Student: An arginine stands out on this site, its long, charged side chain projecting from a strand near a helix. The target is the UPF0102 protein C812_01956 from Paenibacillaceae, and the binder is a nanobody.

Target: MSNLGINGQRGDRRKERGRKAEQAACEHLISQGYTILERNWRCRSGELDIIASKRDLLVIVEVRSRSQQAAAFGTPAESVNARKIKQVRDTAAVYLHRRGQSDANLRFDVIAVTFGYGDTIALEHILAAF

Starting binder: EVQLVESGGGLVQPGGSLRLSCAASDYISSDDVVGWYRQAPGKGREFVAAILSADRTHYADSVKGRFTISRDNSKNTVYLQMNSLRAEDTAVYYCAAIIFSGISSVYWGQGTQVTVSS

Predicted complex (target, then binder):
């Protein structure tokens, strides 16, 4: 068997975990009364994972996922490096400009999803994370 | 591309019942999310109810105990049973779907009018 098959299966597991994390994040936001406006919105500046609204608040949500074992190596669930923060903020500004909403009330959240044995999900929603 | 069509709206007296249907033009899996939202004149669109993965349900406080969301996957349709209707339930009702398989989109229907008046 080619190495591509083995690497492809590992990559498929990461992609599936990412999809499950985004699904869990969307379901959480809906249960909290948010409306999901966009998923994986892209422009030249970058990508926004989830764009949601509640009343007149617009929320950009960065979704973080990892296994329970990876979480045990000490990376805080809410940690987003400064370069990613700038990219997300810049991309959000493009989104607001295209919608004519440059003065919207805006908040940046993180939803951290940790997968355990089986499909057990731990979810932490950090409001105003950056 | 999924198109959603709402039906079942109409005029009903206070205390009456209606059942709304949201039919999808393409398959919606049991892992996808379907929700109902409503918009009264001059107001923003507000959450009503959603059916999530594993048929988990969530309701706005204003409709708990009166409204029931359900799914019939064989008909690719989600229902909102609305009982004990009140004047404040008057709105255009929209169905929305989040499809997680490969497409990064949220789909909205065109809406169906519900009017509760004597």
């Amino acid at each position: 068997m080619s190495n591509l098959g083995i690497n492809g299966q590992r990559g498929d597991r990461r992609k599936e975990r990412g999809r499950k994390a985004e699904q869990a994040a969307c379901e959480h936001l809906i249960s909290q009364g948010y409306t999901i406006l966009e998923r994986n919105w892209r422009c030249r500046s970058g990508e926004l994972d989830i764009i949601a609204s509640k009343r007149d608040l617009l929320v950009i949500v960065e979704v973080r996922s990892r296994s329970q074992q990876a979480a045990a190596f000490g990376t805080p669930a809410e940690s987003v490096n400064a370069r990613k923060i700038k990219q997300v903020r810049d991309t959000a500004a493009v989104y607001l400009h295209r919608r004519g909403q440059s003065d919207a009330n805006l908040r940046f959240d993180v939803i951290a999803v940790t997968f355990g044995y089986g499909d057990t999900i731990a979810l932490e929603h950090i409001l105003a994370a950056f | 591309e999924v198109q959603l069509v709402e039906s079942g709206g109409g005029l009903v007296q206070p205390g009456g019942s209606l059942r709304l249907s949201c039919a999808a033009s393409d398959y919606i899996s049991s892992d996808d999310v379907v929700g109902w939202y409503r918009q009264a004149p001059g107001k923003g669109r507000e959450f009503v109810a959603a059916i999530l993965s594993a048929d988990r349900t969530h309701y706005a406080d204003s409709v708990k105990g009166r409204f029931t969301i359900s799914r019939d996957n064989s008909k690719n349709t989600v229902y909102l049973q609305m009982n004990s209707l009140r004047a404040e339930d008057t709105a255009v009702y929209y169905c929305a779907a989040i499809i997680f398989s490969g497409i990064s989109s949220v789909y909205w229907g065109q809406g169906t009018q519900v009017t509760v008046s004597s």

Tutor: That is target R39, numbering each chain sequentially rather than by an antibody scheme. The site includes a helix bearing Q23, C26, E27, I30 and S31, and a strand bearing T35 and I36. All structures and binding outcomes here are computed, not measured. Each design is built on and compared with the best so far, the working design.

Student: Binder L52 in CDR2 rests on target E27, and F100 in CDR3 on target Q23, C26 and R39. If we make L52Y and F100M, do we lose predicted affinity?

Tutor: Yes, it falls, and no reliable pose emerges. Methionine may replace the flat ring poorly, or tyrosine may crowd the helix.

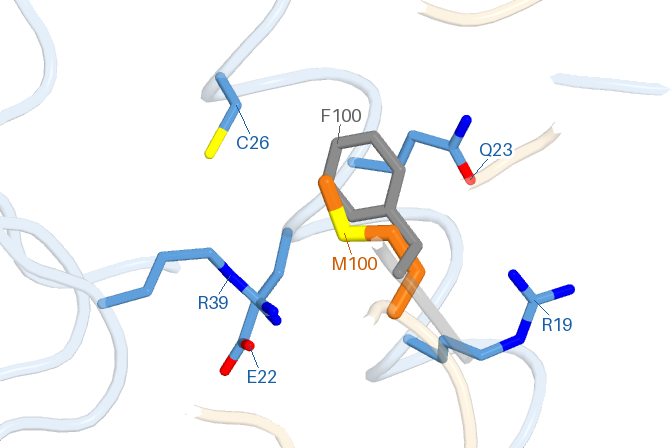
F100M near target Q23, C26 and R39, with the old side chain gray, the new orange and target residues blue, as in the other close-ups. Dashes in these pictures mark polar contacts in a single prediction; the description keeps to bonds found in a majority of the models.

Student: In CDR3, I98 lies against target I36 and R39, while S104 grazes target R39 and N40. Would I98F with S104T strengthen the modelled grip?

Tutor: No, it weakens it. The binder's placement is uncertain, so crowding by the larger side chains is only a guess.

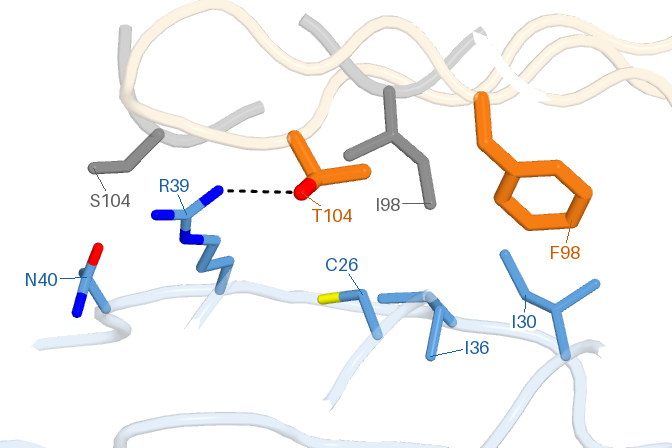
I98F and S104T near target I36, R39 and N40.

Student: F100K and S104A, at those same helix and arginine contacts: good idea or bad for binding?

Tutor: Bad; predicted binding drops, without a dependable pose. Lysine would bring positive charge near target R39, and alanine removes a hydroxyl, so either could be responsible.

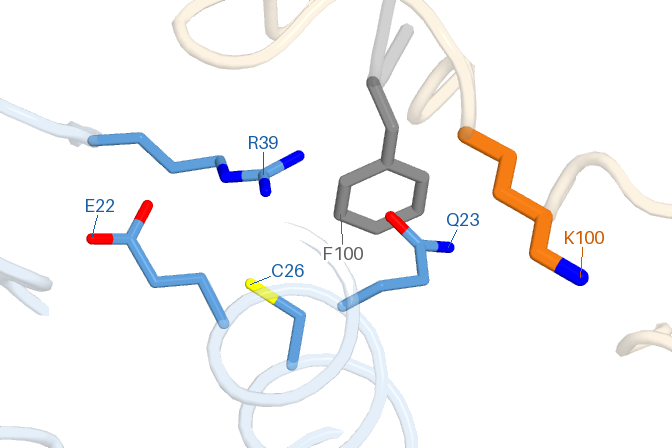
F100K near target Q23, C26 and R39.

Student: CDR3's I99 hydrogen-bonds through its backbone to target R39, and V106 touches target I36. Tighter or looser after I99Q and V106Y?

Tutor: Looser, as predicted, with the docking unresolved. Glutamine keeps the backbone groups, so perhaps the loop shifts or tyrosine is too bulky beside target I36.

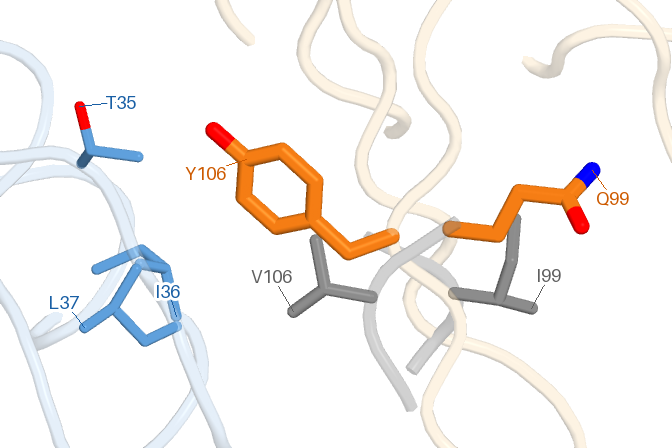
V106Y and I99Q near target T35, I36 and L37.

Student: L52H and I98W alter the contacts with target E27 and with target I36 and R39. Does this variant outperform the working design?

Tutor: No, it is predicted to underperform, and no trustworthy complex appears. Both positions may prefer aliphatic side chains to rings. We keep the starting sequence.

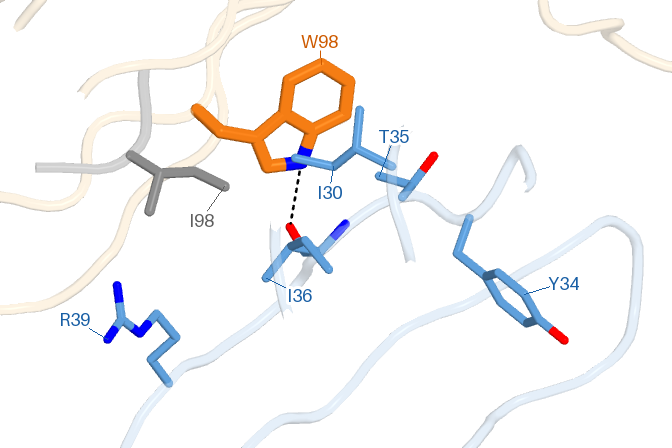
I98W near target I30, I36 and R39.

Student: V34 in CDR1 has no steady target contact. H58 in CDR2 leans on target S31 and hydrogen-bonds to its backbone. Do V34M and H58S compromise recognition?

Tutor: No, predicted recognition improves, and both enter the working design. M34 makes no steady contact either, and S58 only brushes target I30 and S31. The contacts don't explain the gain.

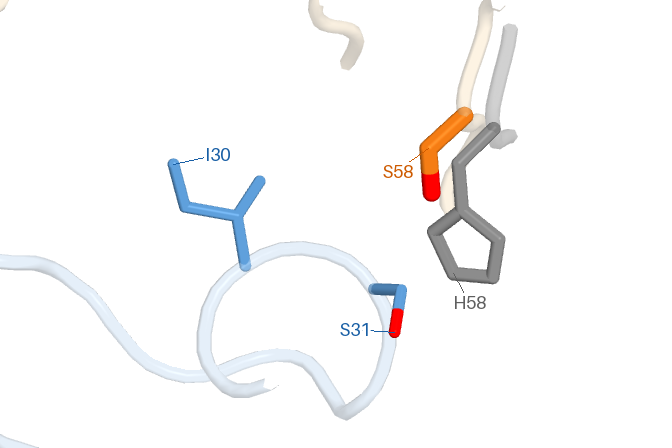
H58S beside target I30 and S31.

Student: S58 has that light touch, and CDR3's S105 skims target R39. If we make S58Y and S105N, does predicted affinity fall?

Tutor: Yes, sharply, leaving no convincing pose. Tyrosine may need more room than the end of the helix offers, though asparagine could also contribute.

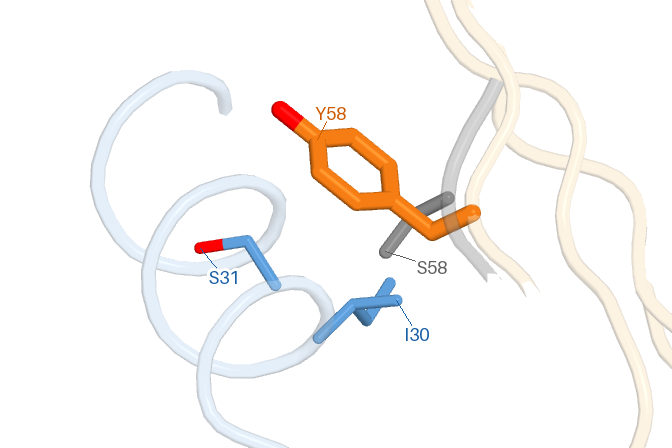
S58Y beside target I30 and S31.

Student: Neither D55 in CDR2 nor I103 in CDR3 steadily touches the target. Would D55G and I103L strengthen the grip?

Tutor: Yes, in the prediction, and both carry forward. Neither gains a steady contact. Glycine's freedom might ease the CDR2 turn, but the contacts offer no explanation.

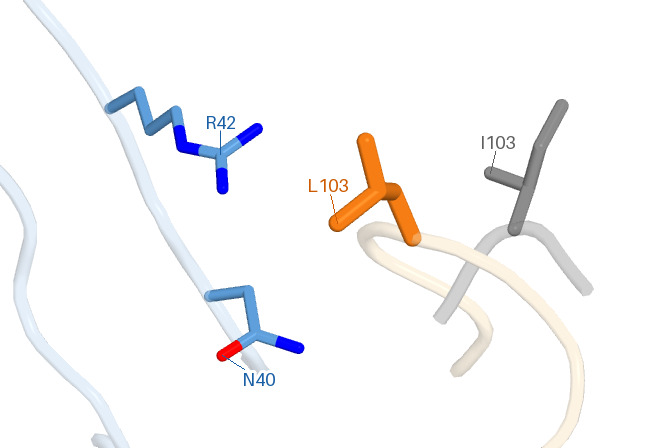
I103L with target N40 and R42.

Student: F100 still meets target Q23, C26 and R39, and S104 now hydrogen-bonds to the backbone of target R39. F100L and S104N: good idea or bad?

Tutor: Bad; modelled binding drops steeply, and the pose is unreliable. Leucine is hydrophobic but lacks the ring's broad face, and asparagine may not reproduce serine's short reach.

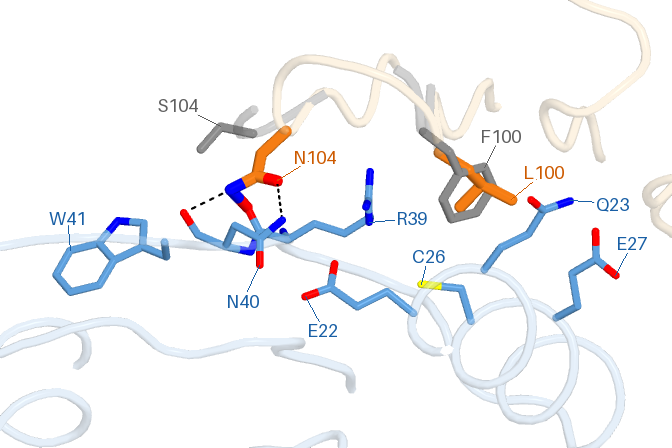
F100L and S104N near target Q23, C26, R39 and N40.

Student: Tighter or looser after S58P and F100T, replacing the light touch on target I30 and S31 and the ring against the helix?

Tutor: Much looser, by prediction. P58 sits against target S31, while T100 reaches only target Q23. Binder I98 picks up target I30, but binder R56 loses its salt bridge to target E27, and I99 its bond to target R39. The damage seems to spread across loops.

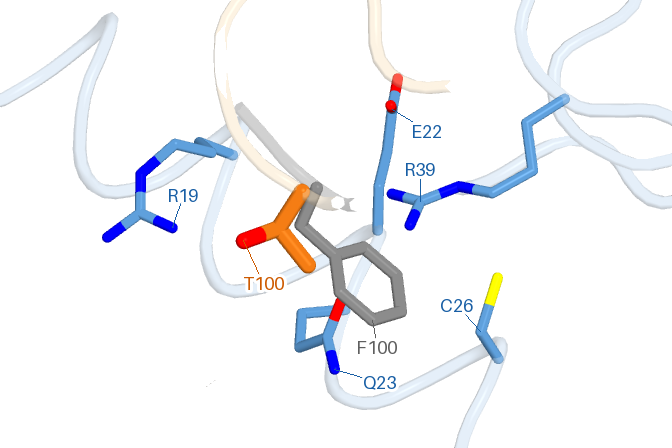
F100T near target Q23, C26 and R39.

Student: R56F changes that CDR2 salt-bridge partner, and F100I the ring on target Q23, C26 and R39. Does this outperform the working design?

Tutor: No, it is expected to do far worse, with no credible pose. Phenylalanine cannot pair with target E27's charge, though losing the ring at 100 could matter as much.

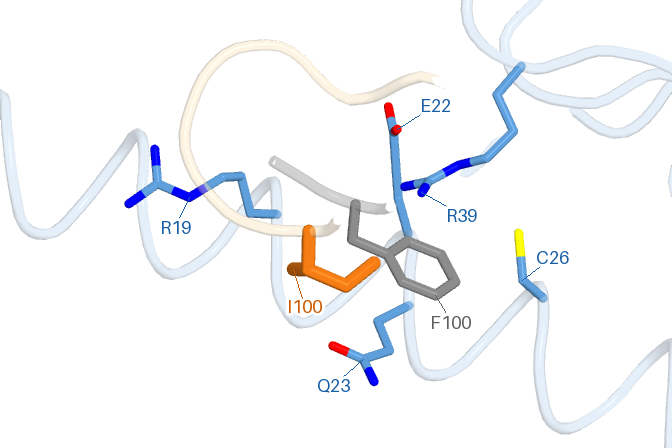
F100I near target Q23, C26 and R39.

Student: CDR3's G102 grazes target R39, whose backbone bonds to S104. Do G102N and S104W compromise recognition?

Tutor: Yes, severely in the model. N102 has no steady contact, and W104 lies on target R39 without serine's hydrogen bond. Bulk apparently substitutes poorly for that bond, although losing glycine may also strain the loop.

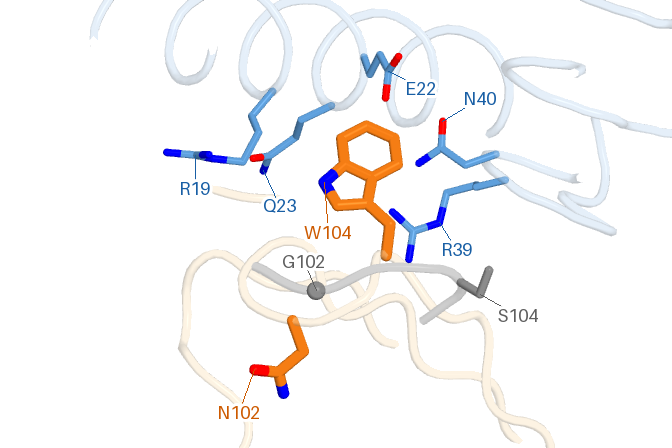
S104W and G102N near target R39 and N40, with the old binder laid onto the new pose.

Student: CDR1's V33 contacts target E27, while L103 has no steady partner. If we make V33A and L103P, do we lose predicted affinity?

Tutor: No, we gain it, and both join the working design. A33 just brushes target I30, and P103's backbone hydrogen-bonds to target R39. Binder Y37 and S58 gain bonds to the backbones of target Y34 and S31 respectively, while binder F47 leaves target I30 and F100 leaves target R39. Proline may brace the loop while alanine lets the binder settle; their effects can't be separated.

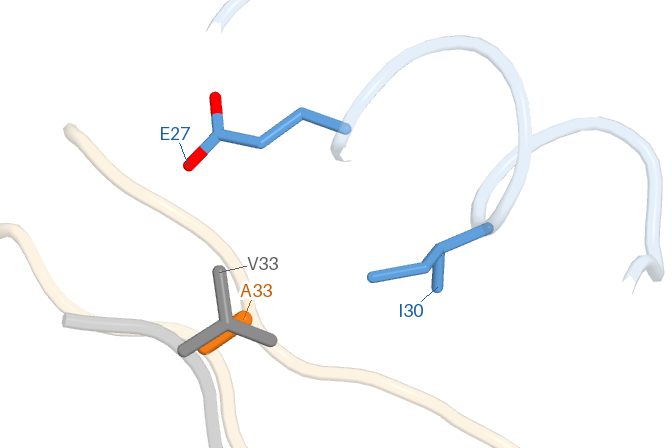
V33A beside target E27 and I30.

Student: F100 now covers target Q23, C26 and E27, and S105 skims target R39. Would F100L with S105D strengthen the grip?

Tutor: No, the predicted grip is much weaker. L100 keeps the same partners, but D105 finds no steady contact. Binder I98 trades target I36 and R39 for I30, and P103 loses its bond. CDR3 may be slipping away from the strand.

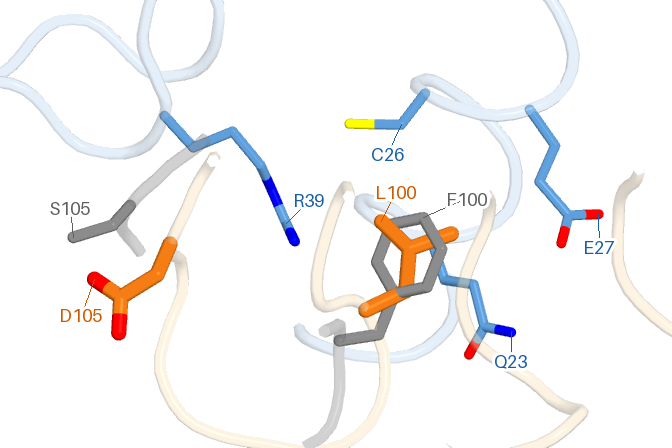
F100L and S105D near target Q23, C26, E27 and R39.

Student: A33 brushes target I30, and L52 rests on target E27 and I30. A33V and L52T: good idea or bad?

Tutor: Bad; computed binding falls heavily, with no settled pose. Valine was tolerated earlier, which casts suspicion on the shorter, polar threonine, though valine may no longer fit.

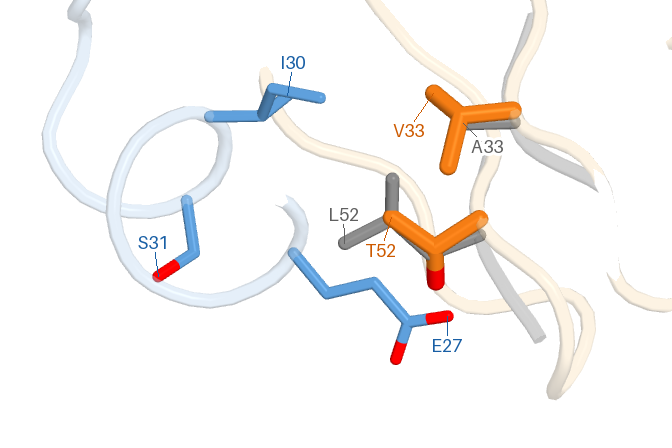
L52T and A33V near target E27, I30 and S31.

Student: S58 now nestles against target S31, bonding to its backbone, and S105 still skims target R39. Tighter or looser after S58E and S105Q?

Tutor: Far looser, by prediction, and the placement is doubtful. Glutamate is longer and cannot donate serine's hydrogen bond, but glutamine's share is unknown.

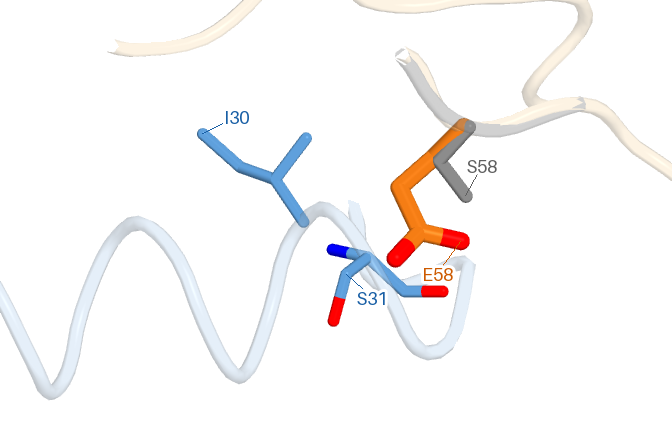
S58E beside target I30 and S31, with the variant laid onto the earlier design's pose.

Student: S104 now lies against target R39 and hydrogen-bonds to both it and N40, with S105 at the edge of R39. Does S104W with S105R outperform the working design?

Tutor: No, its predicted binding is far poorer. W104 touches target C26 and R39 without those bonds, and R105 has no steady partner. Binder I98 swaps target R39 for C26, and P103's bond disappears. Tryptophan probably disturbs the close fit around the arginine.

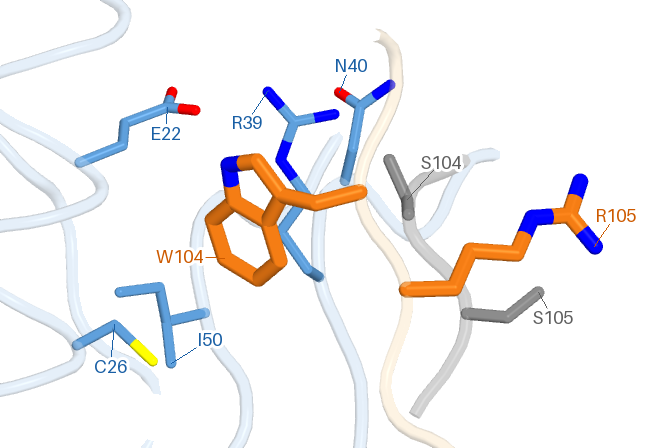
S104W and S105R near target C26, R39 and N40.

Student: F100 covers target Q23, C26 and E27, and P103's backbone bonds to target R39. Do F100N and P103T compromise recognition?

Tutor: Yes, greatly, as modelled. N100 touches target Q23 and hydrogen-bonds to target R39 and the R19 backbone, while T103 merely grazes target R39 and N40. Binder F47 and I98 gain helix contacts, but S104 loses its packing on target R39 and its bond to N40. The new bonds apparently cannot compensate.

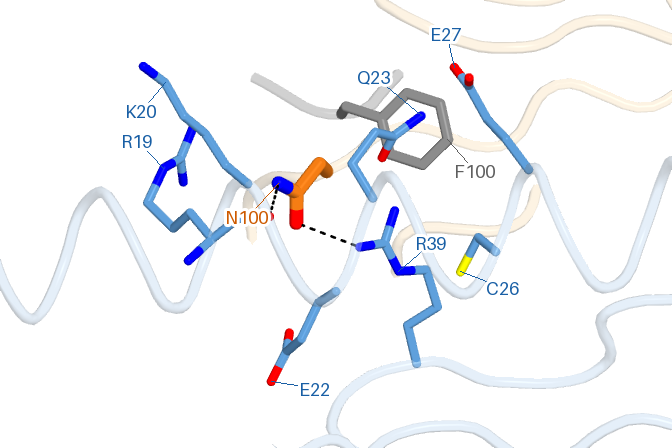
F100N near target R19, Q23, C26 and R39.

Student: Which design comes out best overall?

Tutor: The one carrying V33A, V34M, D55G, H58S and I103P, reached through I103L. It is predicted to bind far better than the start, with a confidently modelled interface.

Final binder: EVQLVESGGGLVQPGGSLRLSCAASDYISSDDAMGWYRQAPGKGREFVAAILSAGRTSYADSVKGRFTISRDNSKNTVYLQMNSLRAEDTAVYYCAAIIFSGPSSVYWGQGTQVTVSS

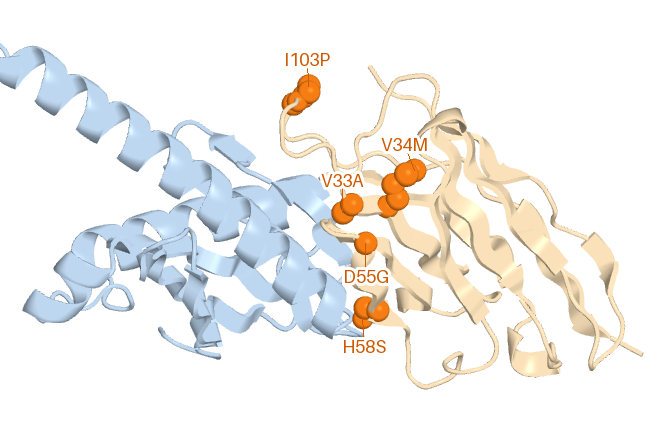
The final complex, target pale blue and binder pale orange, with side chains that differ from the start as orange spheres.

Student: What does this target want from a binder?

Tutor: On the helix, the predictions favor binder F100's ring over target Q23, C26 and E27, and aliphatic L52 against target E27 and I30. Binder S53's hydrogen bonds and R56's positive charge satisfy target E27, D31's backbone meets target Q23, and a small hydroxyl at 58 suits target S31.

Along the strand, they favor aliphatic I98 and V106 on target I36, with framework Y37 and W108 on target T35. Target R39 is held by binder I98, P103's backbone and compact S104, which also reaches target N40.

They disfavor non-aromatic replacements at binder position 100, rings at 52 or 98, and larger side chains at 58, 104 or 105. Every mutation came with a partner, so these preferences remain inferences.